The target is Holliday junction resolvase: MKNRIVVSFEINPTPASRPRVARLGTFYGNKYKGFKKDMDELLLDIDKEWLEGLIFADMTFFVAIPKSWSKKKKKLKSGQWCDNNADLDNYEKAILDSLSGAYFHDDRQIVQQQSKKIWADTGSIKIILEEVT

The starting nanobody, numbered sequentially rather than by an antibody scheme: QVQLVESGGGVVQAGGSLRLSCAASGSLSGIFSMAWYRQAPGNVRRLVAAIYANESNPNYEDSVRGRFTISRDNAENTVSLQMNSLKPEDTAIYYCNVEAFVGTGRANGESWGQGTQVTVSS

Predicted structure:
Amino acid sequence: MKNRIVVSFEINPTPASRPRVARLGTFYGNKYKGFKKDMDELLLDIDKEWLEGLIFADMTFFVAIPKSWSKKKKKLKSGQWCDNNADLDNYEKAILDSLSGAYFHDDRQIVQQQSKKIWADTGSIKIILEEVT
Amino acid sequence: QVQLVESGGGVVQAGGSLRLSCAASGSLSGIFSMAWYRQAPGNVRRLVAAIYANESNPNYEDSVRGRFTISRDNAENTVSLQMNSLKPEDTAIYYCNVEAFVGTGRANGESWGQGTQVTVSS
């Protein structure tokens, strides 16, 4: 029987390696550094139960709806496809980098992956890791 | 570990109603979702309805939209499924599903109930 792990992280999705230049300087490192720090804290007390085989990764990014949107727009968009400016592959890179060393030893174990991004009232990331062999 | 106890299944005539209930107990640091799935004989288990902590609107399978209502009691950690206007094709084993945020158990945040039979006779 294949090992399967379903975990969810209470954290807003953050894209890897996407710098933003602002009047006060560049924030790309601080934002992504913040995400990595928060993920490390979320993973701090997890049990050491590694997936040793080849992995299928299914990733759902629940992107927090901007607070500036109207109540009508928030209700309409909650649960719908997210069309923000962040690229889906940068979301994938950020979360998989954090999970390496916590659930599996090496990204090369990921032989199949899929993902989607969805608007949500609060940010979170759902991950399914399933051994394929 | 989260333990799930389901109730409310049974036999009902077409057009009738049933209410399923699922109580979650155990160490719960946070719940990402509570959901009902169903499995008819010879078929795969399929999502019926779900409540996500990060969304205001429940998600429903198209075939039950308007007839079924999922609700959650956060104080009791209970999810219910009100099933109205039941049809013979709703006959299945109904399963409760809970997904917890990380911090309730590392290996797997997903828990399943044992299932409750719903049979709708014509």

All structures and binding effects described here were computed, and none was measured.

## Mutant 1: F101I and N108Y

F101I and N108Y altered the binder's CDR3, where F101 rested on target S8, F9 and E10, and N108 hydrogen-bonded to the target backbone at R4 and V6. The pair was expected to reduce affinity sharply. No reliable pose emerged, so neither substitution could be singled out.

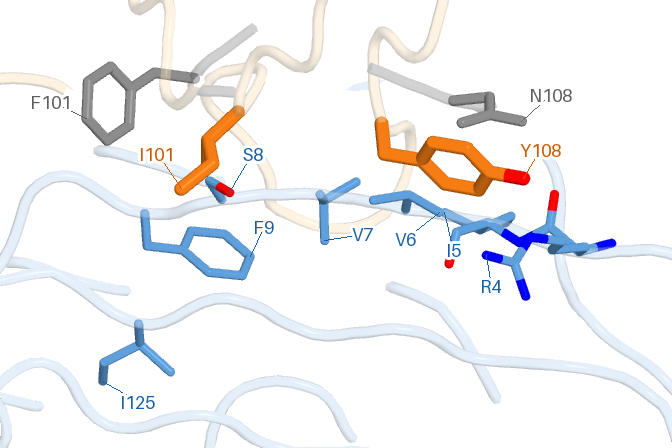
F101I and N108Y overlaid on the earlier pose near target R4 to F9, with old side chains gray, new ones orange and target residues blue. In every panel, a dashed line is a polar contact in that particular model; some don't hold up in repeat predictions, and the text doesn't count them.

## Mutant 2: G109S

G109S added a side chain where the binder's backbone hydrogen-bonded to that of target V6. By the model, this mutant was far less likely to bind. Its placement was uncertain, but the backbone pairing may depend on glycine's small size or flexibility.

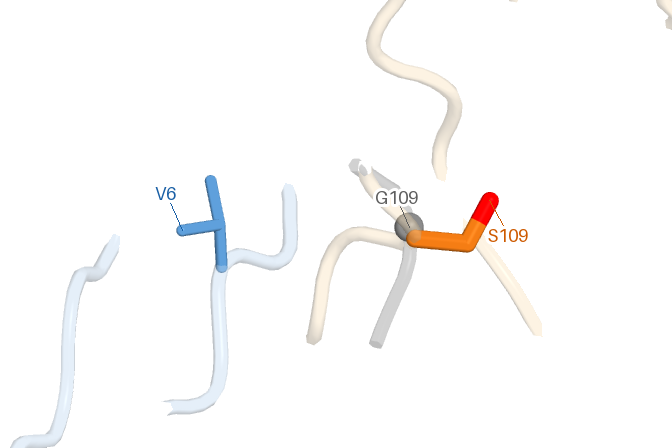
G109S overlaid on the earlier pose beside target V6.

## Mutant 3: F32Y and F101Q

F32Y changed a CDR1 ring lying against target S8, F62 and K126, while F101Q removed the ring covering target S8 to E10. The modelled interface deteriorated severely, leaving no dependable pose. Both substitutions added polar groups, which may have been costly to bury.

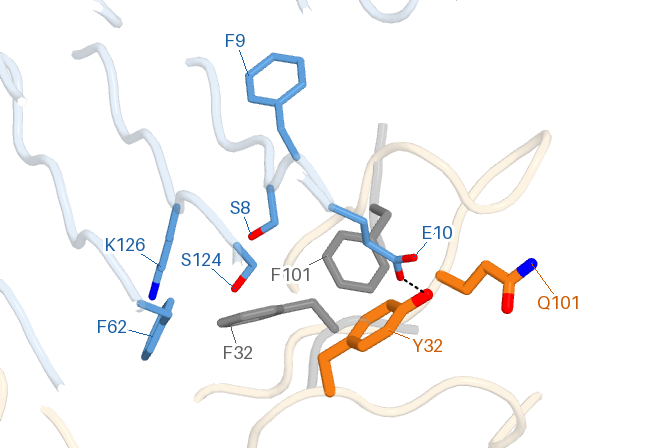
F32Y and F101Q with target S8, F9, E10, F62 and K126.

## Mutant 4: R106L and G109I

R106L replaced a CDR3 arginine that grazed target I46, and G109I replaced the glycine paired with target V6. Predicted affinity fell steeply, and the binder could not be placed with confidence. Given mutant 2, losing the glycine may have been enough.

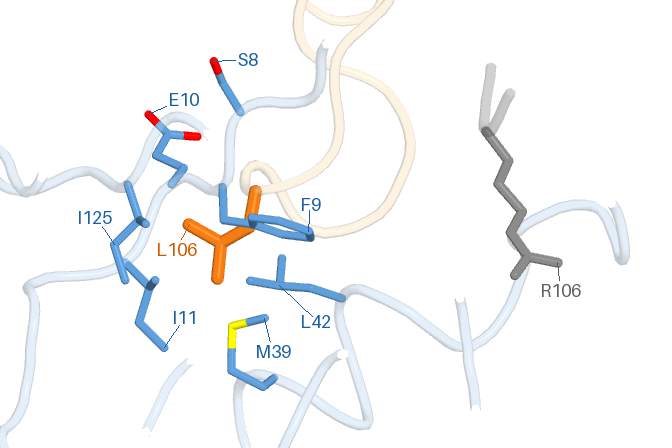
R106L overlaid on the earlier pose near target S8, F9 and L42.

## Mutant 5: E55L

In CDR2, E55L replaced a glutamate that only brushed target F62, S78, G79 and D121. It was expected to enhance affinity greatly, and this mutant succeeded the starting design as the running best. Leucine settled against target F62, G79 and A120, a nonpolar patch that probably suits a hydrocarbon better than a charge. Nearby, binder N54 and S56 gained hydrogen bonds to target T122 and S78, respectively.

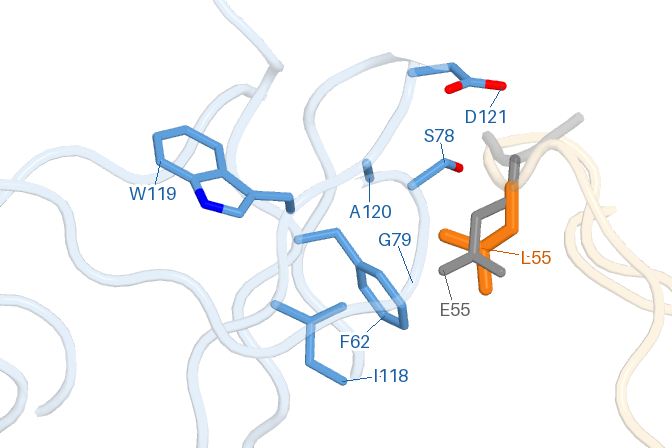
E55L among target F62, S78, G79, A120 and D121.

## Mutant 6: N54R and E99D

N54R changed a CDR2 residue that lay on target F62 and A120 and hydrogen-bonded to D121, T122 and S124. E99D shortened the CDR3 side chain salt-bridged to target K126. Binding became much less likely by the model, with no trustworthy pose. Arginine may have been too bulky, or aspartate too short to reach its partner.

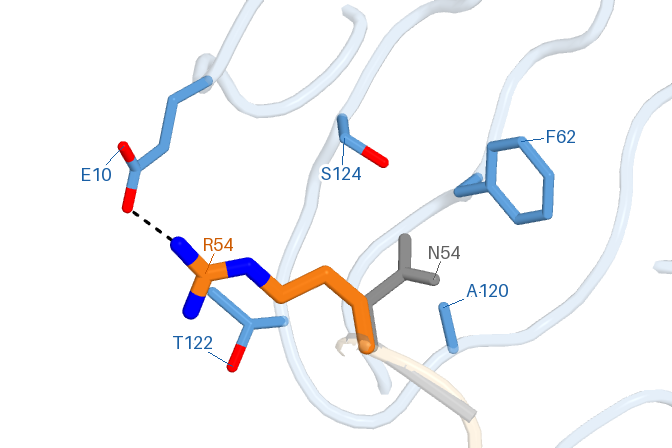
N54R near target F62, A120, T122 and S124.

## Mutant 7: A107I

A107I enlarged a CDR3 alanine that touched target E49 and Y103, its backbone hydrogen-bonding to the latter. The modelled interface deteriorated markedly. Isoleucine lay against target S8 instead, suggesting that its branched side chain did not fit the original site.

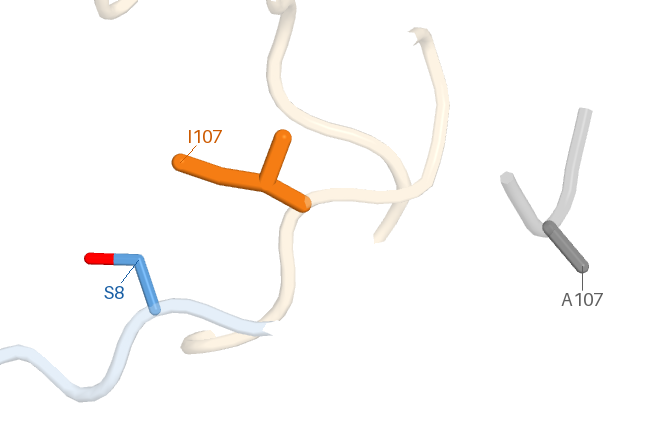
A107I beside target S8, with the old binder overlaid on the new pose.

## Mutant 8: N54V and G105A

N54V removed the amide bonded to target T122 and S124, and G105A changed a CDR3 glycine paired with the backbone of target D47. Expected affinity was essentially unchanged, and neither was kept. Valine lost the amide's bonds but preserved the packing and the backbone bond to target D121, while alanine lost the D47 pairing. Those lost bonds were perhaps dispensable or offset.

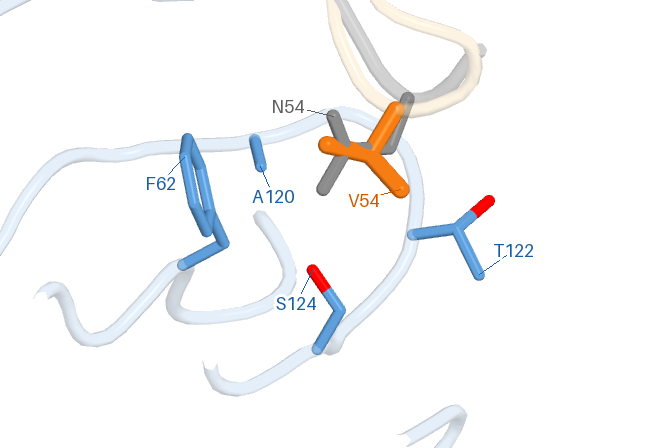
N54V with target F62, A120, T122 and S124.

## Mutant 9: V102P and A107S

V102P altered a CDR3 valine that contacted target V7, F9 and L42 and paired with the S8 backbone. A107S changed the alanine against target E49 and Y103. Together they were expected to reduce affinity. The pose shifted, leaving proline without a lasting contact and serine with only glancing ones. Proline lacks a backbone NH, which may have undone the pairing.

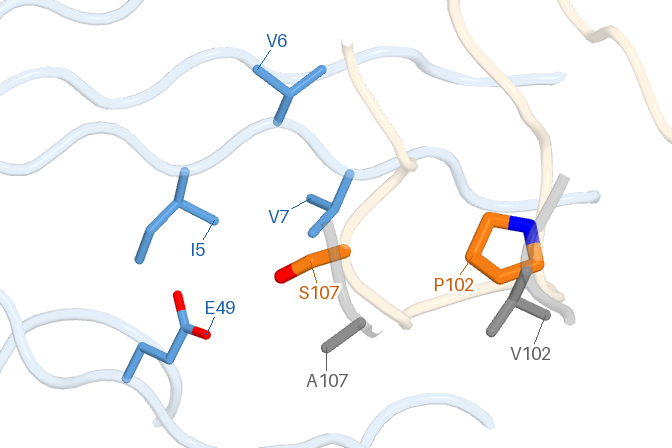
V102P and A107S near target I5, V6, V7 and E49, with the old binder overlaid on the new pose.

## Mutant 10: G105A and N108L

G105A again changed the glycine paired with target D47, now alongside N108L, which removed the amide bonded to the target backbone at R4 and V6. The modelled interface improved, and both joined E55L in the running best.

In a shifted pose, leucine lay along target V6, V7 and S8 and paired its backbone with V6, while alanine merely skimmed target D45 and D47. Binder Y52, L55 and N57 gained contacts with target F62, I118 and S78, respectively. Mutant 9 had gained these too, so the new leucine's packing is a more plausible explanation, although it was never tested alone.

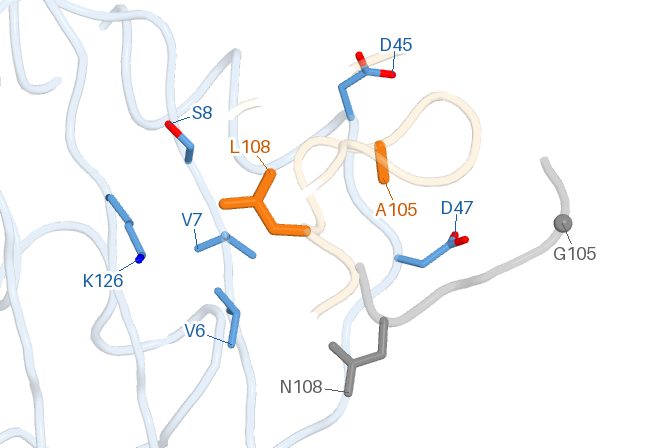
N108L and G105A with target V6, V7, S8, D45 and D47, the old binder overlaid on the new pose.

## Mutant 11: L55Y and S56I

L55Y replaced the leucine on target F62, G79, I118 and A120, and S56I replaced a serine hydrogen-bonded to target S78 and D121. The model made this mutant far less likely to bind. Tyrosine lost contact with target I118, and isoleucine lost the D121 bonds. Two larger neighbours may have kept CDR2 from seating closely.

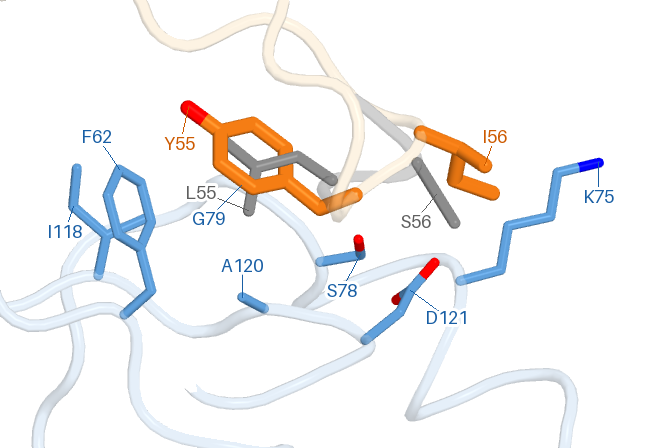
L55Y and S56I among target F62, S78, I118 and D121.

## Mutant 12: S56P and R106P

S56P changed that same serine, while R106P removed an arginine that now touched target S8, F9 and I46 and formed a salt bridge with D45. A large loss of affinity was predicted. Binder P106 kept a backbone bond to target S8 but lost the salt bridge, and binder positions 54 and 56 lost their bonds to target D121. Either loop could have been responsible.

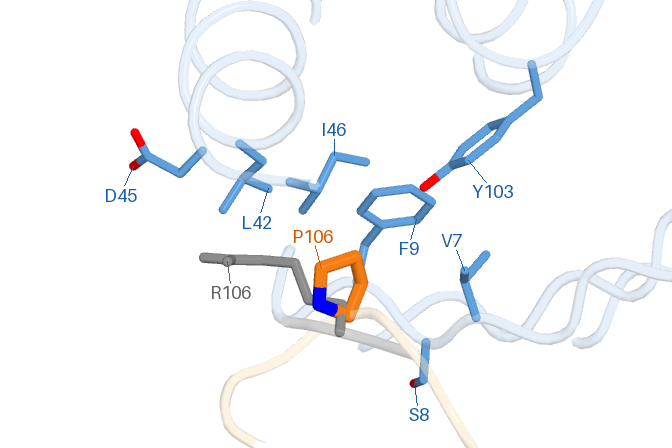
R106P near target V7, S8, F9, D45 and I46.

## Mutant 13: L55Q and N59T

L55Q put an amide on the target's F62 patch, and N59T changed a CDR2 residue resting on target W81 and I118. The modelled interface deteriorated. Glutamine gained a hydrogen bond to the backbone of target W119, but neither new residue packed against target I118, and threonine also left W81. The lost packing probably outweighed the polar gain.

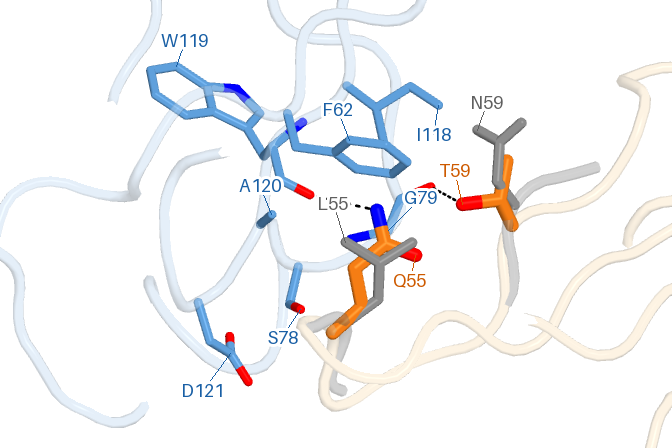
L55Q and N59T with target F62, G79, I118 and W119.

## Mutant 14: N54V and A107D

N54V again removed the amide bonded to target T122 and S124, and A107D changed an alanine now only grazing target V6 and V7. This mutant was more likely to bind, by the model, and became the running best. Valine nestled against target F62 and T122 and kept the D121 backbone bond. Aspartate made little contact, but neighbouring binder R106 gained a hydrogen bond to the backbone of target L42. Because mutant 8 was neutral, the gain may reflect A107D or valine's changed surroundings.

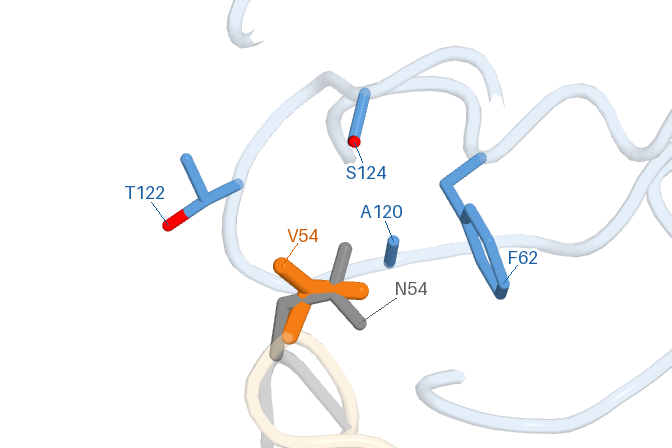
N54V beside target F62, A120, T122 and S124.

## Mutant 15: L55E

L55E restored the original glutamate in place of the leucine on target F62, G79, I118 and A120. It was expected to reduce affinity greatly. Glutamate kept only target G79 and A120, and binder N59 lost its packing on target W81 and I118. This mirror of mutant 5 supported a hydrophobic preference at the patch.

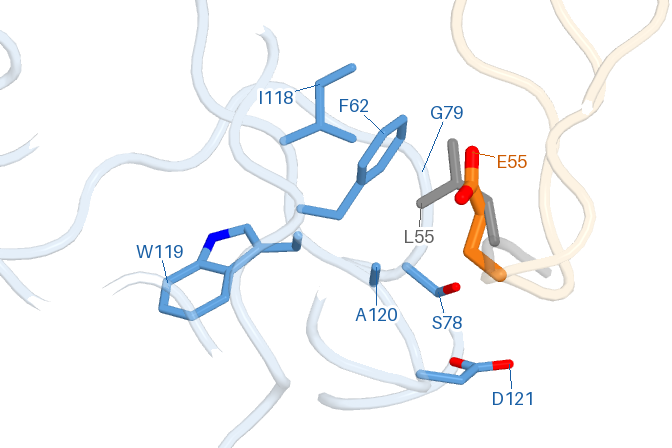
L55E among target F62, G79, I118 and A120.

## What the predictions favor

The overall best was mutant 14, carrying N54V, E55L, G105A, A107D and N108L, with a confidently modelled interface and far better predicted binding than the start: QVQLVESGGGVVQAGGSLRLSCAASGSLSGIFSMAWYRQAPGNVRRLVAAIYAVLSNPNYEDSVRGRFTISRDNAENTVSLQMNSLKPEDTAIYYCNVEAFVGTARDLGESWGQGTQVTVSS

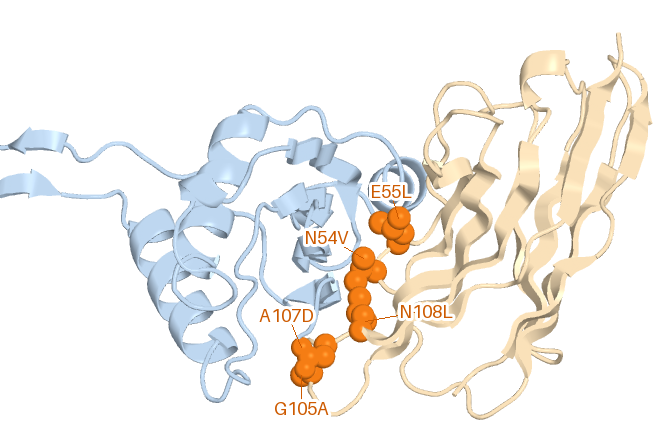
The final complex, with the target pale blue, the binder pale orange and the side chains that differ from the start as orange spheres.

The predictions most clearly favor leucine at binder position 55, against target F62, I118 and A120. Around it, they favor a compact residue at 54 and serine at 56, both bonded to target D121, and asparagine at 59 against target W81.

Along the target strand from R4 to F9, the favored design pairs backbones through binder R106 and L108, with the leucine adding nonpolar packing. It keeps aromatic binder F32 and F101 on target S8, and acidic binder E99 and E110 opposite target K126 and R4, though these roles were not tested singly.

Single substitutions argue against glutamate at binder position 55 and, in the earlier pose, isoleucine at 107 or serine at 109. Paired substitutions suggest, less firmly, avoiding bulkier residues at 54 to 56 and proline in the contacting loops.